Researcher: How does this minibinder sit on its target, a PqqD family peptide modification chaperone from Clostridiaceae?

Starting design: SPPFIREIKIEVTLSEEDGEDPDEMERRVVAALYAARERIDRLEAEGVELTDEEIEEIFERAAEAAVEGTSFTVTLRVTIVGGKPYN

Target: MIKDTQYILNPDYELRRLQNQLVLTEKNSANTNSELILLNSTGELIIENLLSKKNFKELLTIVSKAFNIQSDLILDDMNSFINNLLSKNIIIKIEK

Folding the sequences together gives this model.
Amino acid sequence: MIKDTQYILNPDYELRRLQNQLVLTEKNSANTNSELILLNSTGELIIENLLSKKNFKELLTIVSKAFNIQSDLILDDMNSFINNLLSKNIIIKIEK
Amino acid sequence: SPPFIREIKIEVTLSEEDGEDPDEMERRVVAALYAARERIDRLEAEGVELTDEEIEEIFERAAEAAVEGTSFTVTLRVTIVGGKPYN
């Protein structure tokens, strides 16, 4: 049926905690300090969980439980977010 | 209302004149942007709703304050993606 495509943070990116904030930076960019990617708490949770491979359903469940809401209410936003991260090569697909 | 997912990408451009350390100025601007993010987080935790334009303005003012009185000028390009569960 629909395959369980898995996603993971692109290894070119690093998630670090600086002064109690999570910061996502590209490791080898000549302009690392010239470009910042800042996420809200929901986005941070998703990226933290993509330090290991996860499929979309796993991510949806994680967010749903963490914020105590039904997955239906966040489904479109999560699809858009994942697709945006893919298009920017911030996360990558792991295919079989 | 349901939670939302938001990504804020900030591209920083520094224009300089002679006599100042560009690496140090960049670090100061970046630190100001992190402080602005913390302020945005506090406002939202207190229930303040901020538009994308208000968020961008907070970052812009923080960057401008960081270079005030120096030979640098700063321009930000702020891209906010995502938002409320419904438009």
């Amino acid at each position: 049926m629909i395959k369980d495509t898995q996603y993971i943070l692109n290894p070119d990116y690093e998630l670090r905690r600086l002064q109690n904030q999570l910061v996502l930076t590209e490791k080898n960019s000549a302009n690392t300090n010239s470009e910042l990617i800042l996420l809200n708490s929901t986005g941070e949770l998703i990226i933290e969980n993509l330090l290991s491979k996860k499929n979309f359903k796993e991510l949806l469940t994680i967010v749903s439980k963490a914020f105590n809401i039904q997955s239906d209410l966040i489904l479109d936003d999560m699809n858009s977010f994942i697709n945006n991260l893919l298009s920017k090569n911030i996360i990558i697909k792991i295919e079989k | 209302s349901p939670p939302f997912i938001r990504e804020i990408k900030i591209e920083v451009t520094l224009s300089e004149e002679d006599g100042e350390d560009p690496d140090e100025m960049e670090r100061r601007v970046v630190a100001a942007l992190y402080a602005a993010r913390e302020r945005i987080d506090r406002l939202e935790a207190e229930g303040v709703e901020l538009t994308d334009e208000e968020i961008e303005e907070i970052f812009e003012r923080a960057a401008e304050a960081a270079v005030e009185g120096t030979s640098f000028t700063v321009t930000l390009r702020v891209t906010i993606v995502g938002g409320k569960p419904y438009n």

Modeller: Its first strand pairs with target S34 to N40, its opening loop reaches the target's helices, and its first helix covers target L36 and L38. Every structure and effect here comes from a computational assessment of the interface, not a measurement.

Researcher: Binder I8 pairs with target L38, K9 salt-bridges target E35, and T70 has no stable contact. Can I order I8V+K9R+T70S without losing binding?

Modeller: Yes, predicted binding holds steady. The pairing and bridge survive, though R9 nears positive target K88. The parent, our best design so far, stays unchanged.

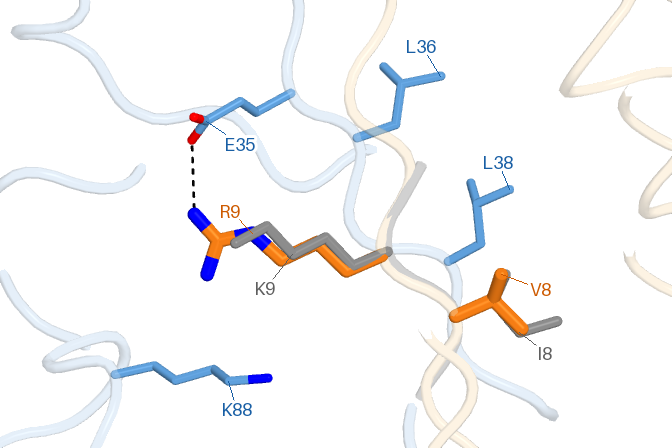
K9R and I8V by target E35, L38 and K88, with old side chains gray, new ones orange and target residues blue. These views use one predicted model apiece and draw its polar contacts as dashes; the text goes by what most predictions agree on, which may be fewer bonds.

Researcher: R6 pairs with target N40, E11 grazes target S34 and E35, and V30 meets target L36. Will R6A+E11D+V30S bind worse?

Modeller: Yes, it is predicted to, and no reliable pose emerges. Serine may cover that leucine poorly.

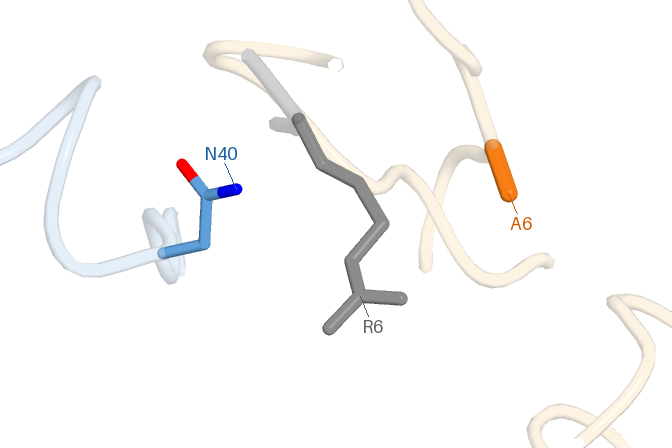
R6A by target N40, overlaid on the parent's pose.

Researcher: E26 touches target N33 and hydrogen-bonds to target S34. What does E11Q+E26D+V30A do to affinity?

Modeller: It sharply reduces predicted affinity. Placement is uncertain, but shortening two helix side chains may loosen the fit.

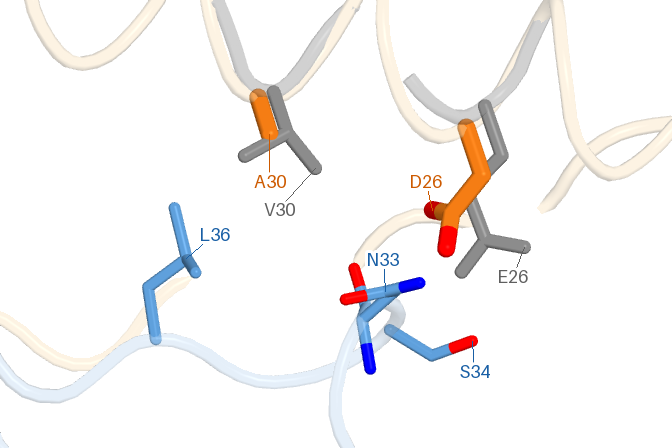
E26D and V30A by target N33, S34 and L36, on the parent's pose.

Researcher: P3 touches target F67 and I69, I10 pairs with target L36, and Y34 covers target L18, Q21, V23 and L38. Does P3F+I10K+Y34K retain less affinity?

Modeller: Yes, less is predicted, without a dependable pose. Two lysines probably suit this largely nonpolar surface badly.

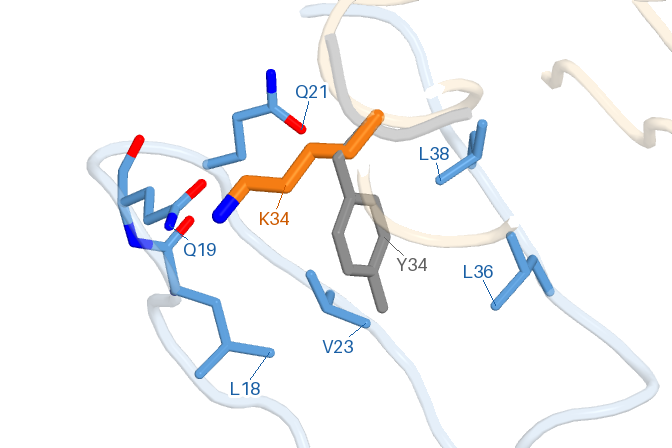
Y34K by target L18, V23 and L38, on the parent's pose.

Researcher: I5 nestles among target T42, D77, M78 and F81, V12 pairs with target S34, and L33 meets target L36. Can I safely order I5E+V12N+L33M?

Modeller: No, expect weaker binding. The geometry is unresolved, though burying glutamate near target D77 could be costly.

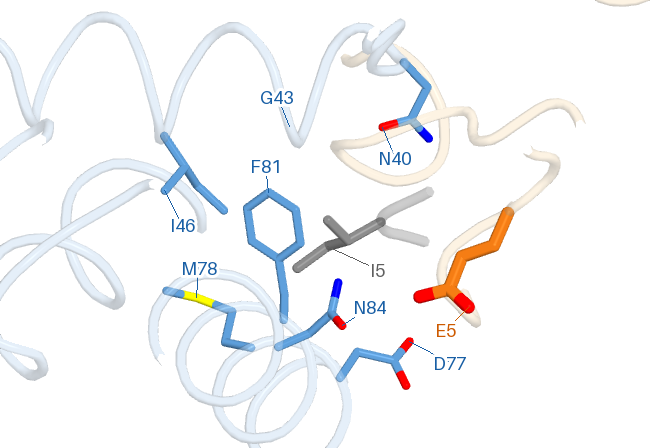
I5E by target D77, M78 and F81, on the parent's pose.

Researcher: V81 skims target N84 and K88. Will E26D+V81A bind worse?

Modeller: No, about equally in the prediction, so the parent stays. D26 still hydrogen-bonds to target S34, suggesting that it alone does not explain the drop with E11Q+E26D+V30A.

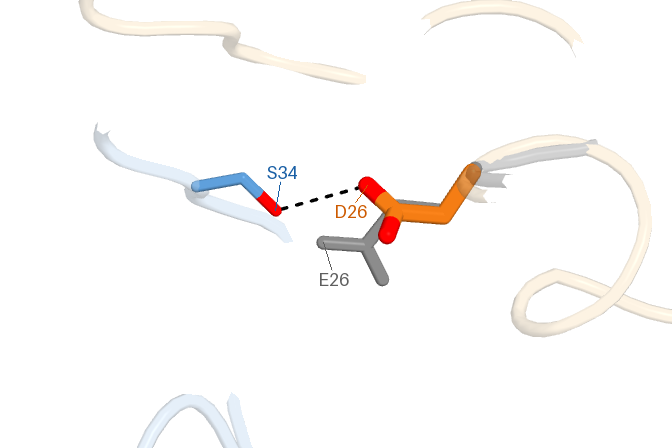
E26D by target S34, with the parent overlaid on the new pose.

Researcher: What does P3I+I10F+V30S+L33W do, changing the proline beside target F67 and three contacts with target L36?

Modeller: It greatly reduces predicted affinity, leaving no trustworthy pose. Two bulky aromatics may crowd the space between the binder's strand and helix.

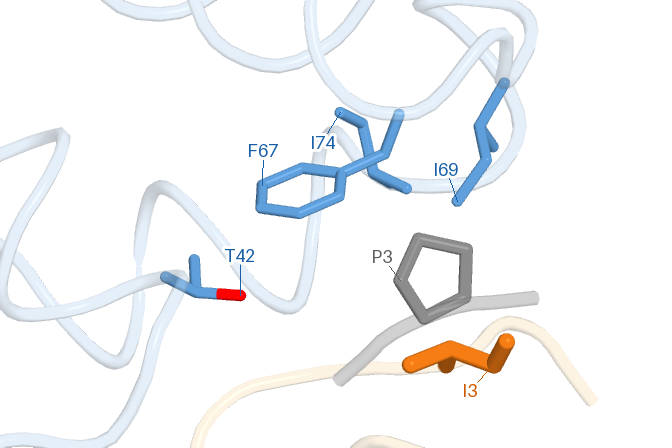
P3I by target F67, I69 and I74.

Researcher: E7 touches target I37 and L39, hydrogen-bonds to target N84 and salt-bridges target K88. Does I5L+E7R+K9I+E26L retain less affinity?

Modeller: Yes, modelled affinity falls. The pose is unclear, but removing the charges behind two salt bridges is a plausible cause.

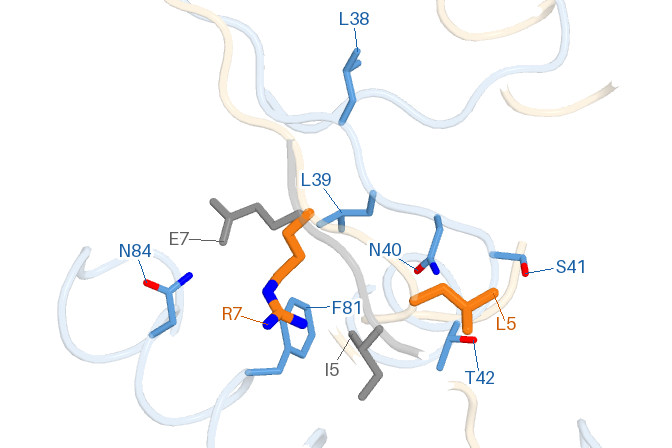
E7R and I5L by target L39, F81 and N84, on the parent's pose.

Researcher: R37 bonds to the target's L39 backbone and salt-bridges its E44. Can I order P3F+I5M+R37E without losing binding?

Modeller: No, predicted binding drops, with no settled placement. Glutamate may repel target E44, and the loop substitutions could also contribute.

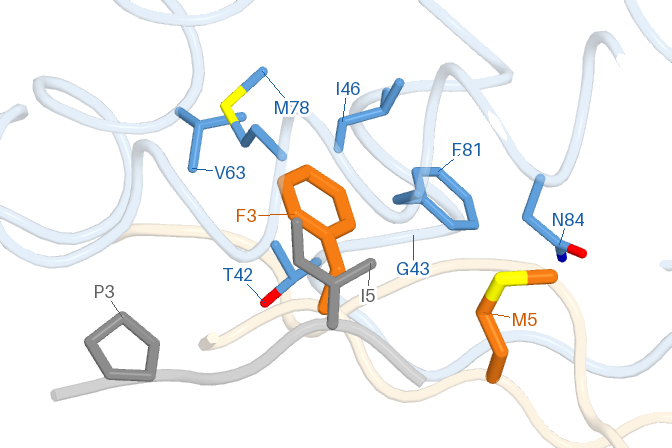
I5M and P3F by target T42, M78 and F81, on the parent's pose.

Researcher: R6 and I8 pair with the target's backbone, while P85 has no lasting contact. Will R6Q+I8L+V81Q+P85A bind worse?

Modeller: Yes, worse by prediction, and the pose is uncertain. Losing two beta-branched residues, which favor strands, might destabilize the sheet.

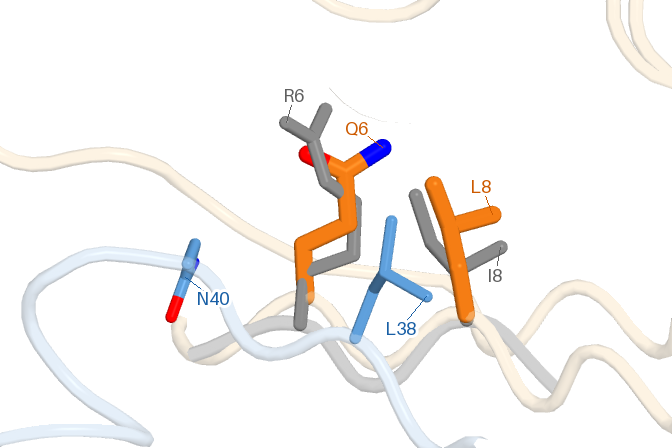
I8L and R6Q by target L38 and N40.

Researcher: What does I8M+Y34D+R37P do, replacing three residues that contact target L38 or L39?

Modeller: It cuts predicted affinity heavily. Without a credible pose, I can only infer that proline disrupts the helix and aspartate suits the nonpolar patch poorly.

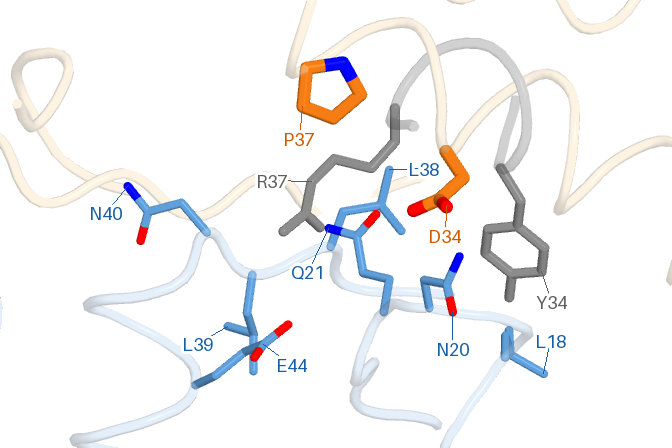
Y34D and R37P by target L18, L38, L39 and E44.

Researcher: Unlike I8 and Y34, T79 has no regular target partner. Does I8V+Y34L+T79E retain less affinity?

Modeller: No, it is predicted to hold far more, and becomes the parent. V8 keeps the pairing, L34 lies against target L18, Q19, Q21 and V23, and E79 salt-bridges target K88. The bridge and leucine's fit may both help, though neither is isolated.

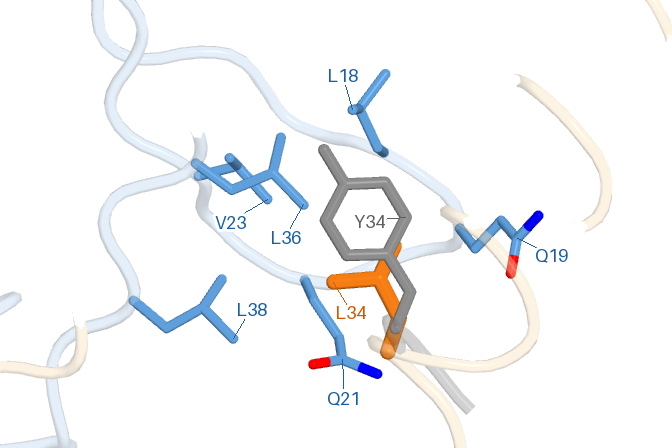
Y34L by target L18, Q19, Q21 and V23.

Researcher: Binder K9 through V12 run along target S34 to I37. Can I safely order K9E+I10R+E11L+V12T?

Modeller: No, expect much weaker binding. No convincing pose forms; E9 may repel target E35, while R10 brings charge into nonpolar surroundings.

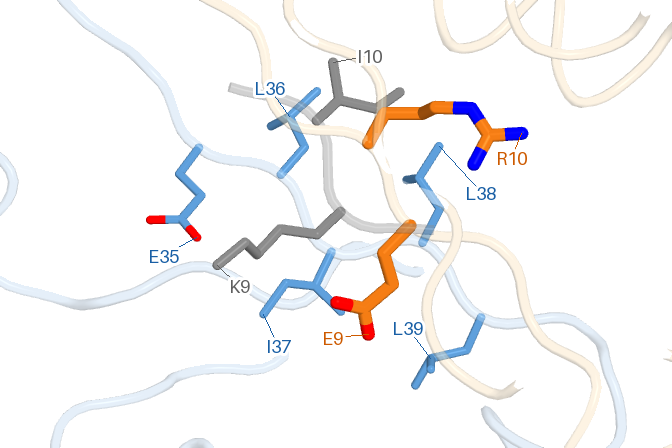
K9E and I10R by target E35, L36 and L38, on the parent's pose.

Researcher: E26 hydrogen-bonds to target S34, and D41 has no consistent contact. Will E26R+D41E bind worse?

Modeller: No, predicted binding improves, and both carry forward. R26 only brushes target N33 and E41 finds no stable partner, so the contacts do not explain the gain.

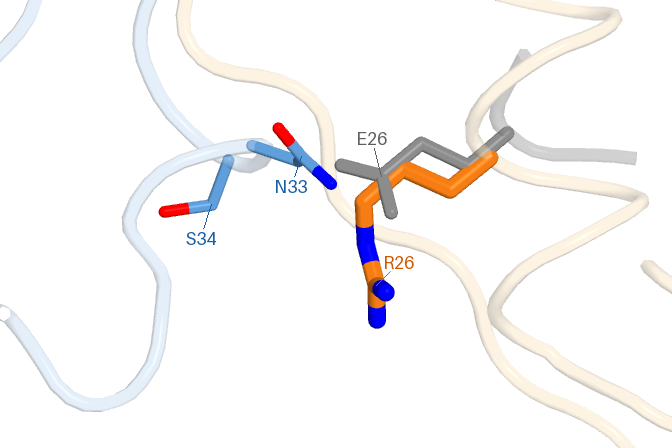
E26R by target N33 and S34.

Researcher: I10 and V12 pair with target L36 and S34, while R26 and L33 make only glancing contact. What does I10L+V12T+R26Y+L33I do?

Modeller: It lowers computed affinity steeply. Yet the pairing persists, L10 meets target L36 and L38, and Y26 reaches target N31 and S34. These contacts leave the loss unexplained.

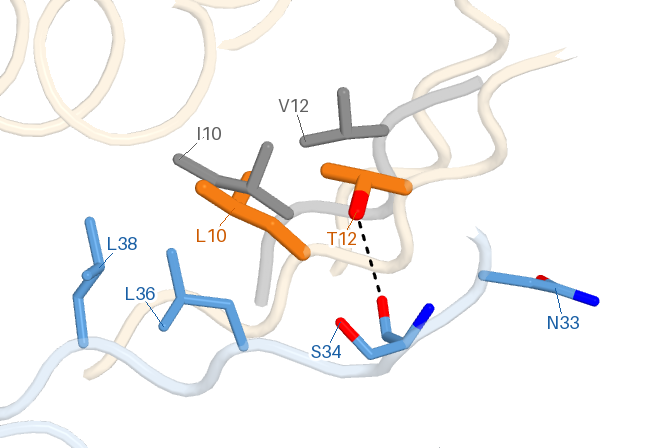
I10L and V12T by target S34, L36 and L38.

Researcher: R6 bonds to target N40, and E7 to target N84 and K88, which V81 skims. Binder K84 has no steady partner. Does R6Y+E7A+V81I+K84R retain less affinity?

Modeller: No, more is predicted, making this the parent. Those bonds go, but A7 meets target F81 and I81 rests against target N84 and K88. Binder P2, P3 and I10 also gain contacts, so packing may outweigh the lost polar bonds.

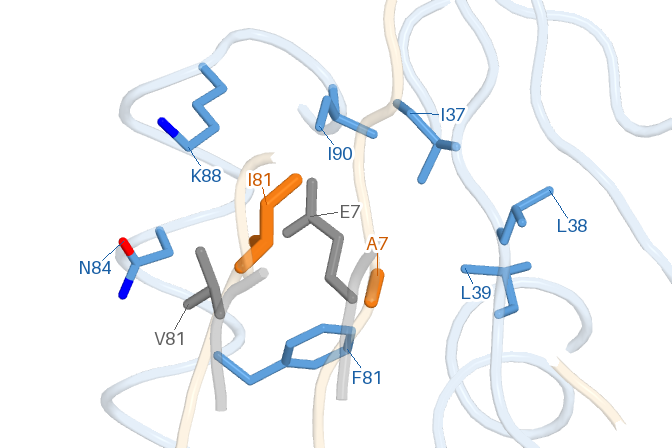
E7A and V81I by target F81, N84 and K88.

Researcher: F4's backbone bonds to target N40 and T42, and L33 grazes target L38. Can I order F4A+L33S without losing binding?

Modeller: No, a large drop is predicted. Those contacts remain, but binder P2 and P3 lose target I69 and I74, respectively. The larger side chains may brace the binder's shape.

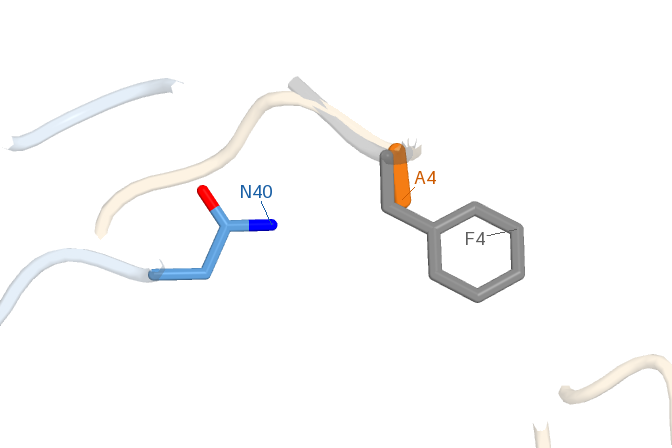
F4A by target N40.

Researcher: K9 contacts target E35 and I37, E38 target Q21, and F59 target L38. Will K9R+E38N+F59Y bind worse?

Modeller: No, modelled binding is about equal, and the parent stays. N38 eases away from target Q21, but R9 and Y59 preserve the old contacts, which probably suffices.

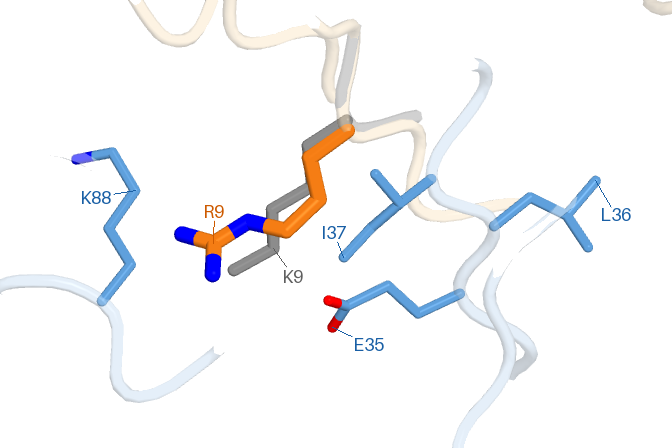
K9R by target E35, I37 and K88.

Researcher: P3 touches target F67, I69 and I74, and E41 now meets target N40 and hydrogen-bonds to target S41. What does P3M+E41R do?

Modeller: It reduces predicted affinity. M3 adds target T42 and R41 salt-bridges target E44, but the bonds to target S41 disappear, as does F4's to target T42. Those losses may outweigh the gains.

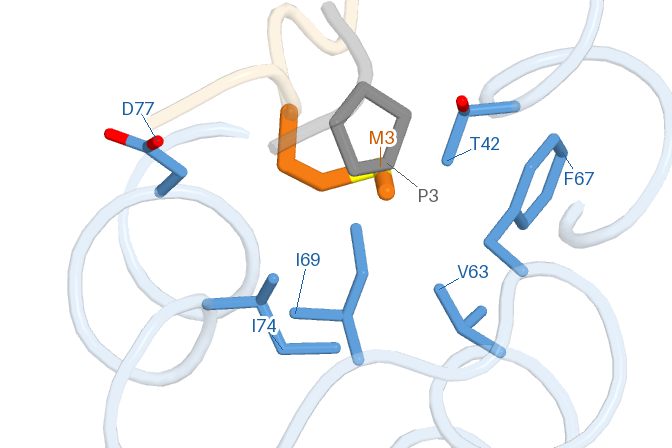
P3M by target T42, F67, I69 and I74.

Researcher: Which design is best overall?

Modeller: The one carrying R6Y+E7A+I8V+E26R+Y34L+D41E+T79E+V81I+K84R, with a confident pose and far better predicted binding than the start.

Its sequence: SPPFIYAVKIEVTLSEEDGEDPDEMRRRVVAALLAARERIERLEAEGVELTDEEIEEIFERAAEAAVEGTSFTVTLRVEIIGGRPYN

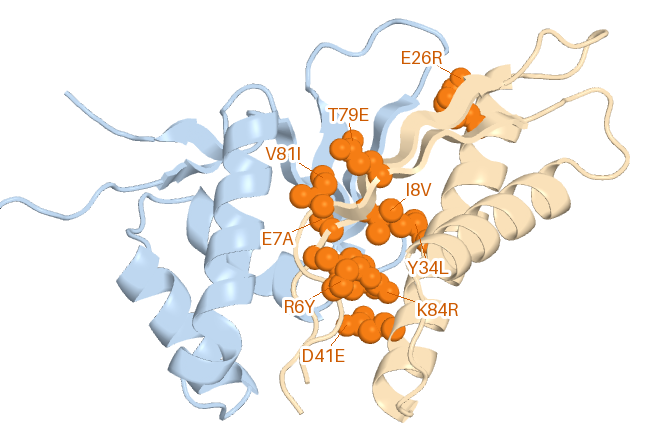
The final complex, with the target pale blue, the binder pale orange and substituted side chains as orange spheres.

Researcher: What does this target want from a binder?

Modeller: The predictions favor a strand whose nonpolar V8, I10 and V12 pair with target L38, L36 and S34, with lysine or arginine at binder position 9 for target E35. Hydrophobic contacts flank it: P3 by target F67, I5 by target M78 and F81, V30 on target L36, L34 on target L18, and an aromatic at 59 on target L38. The favored combinations also put small A7 by target F81, E79 and I81 by target K88, and E41 by target S41.

They disfavor charge at binder positions 5, 10 and 34, acid at 9, acid or proline at 37, and shrinking V30 or the F4 and L33 pair. Since substitutions always come in groups, each individual preference remains an inference.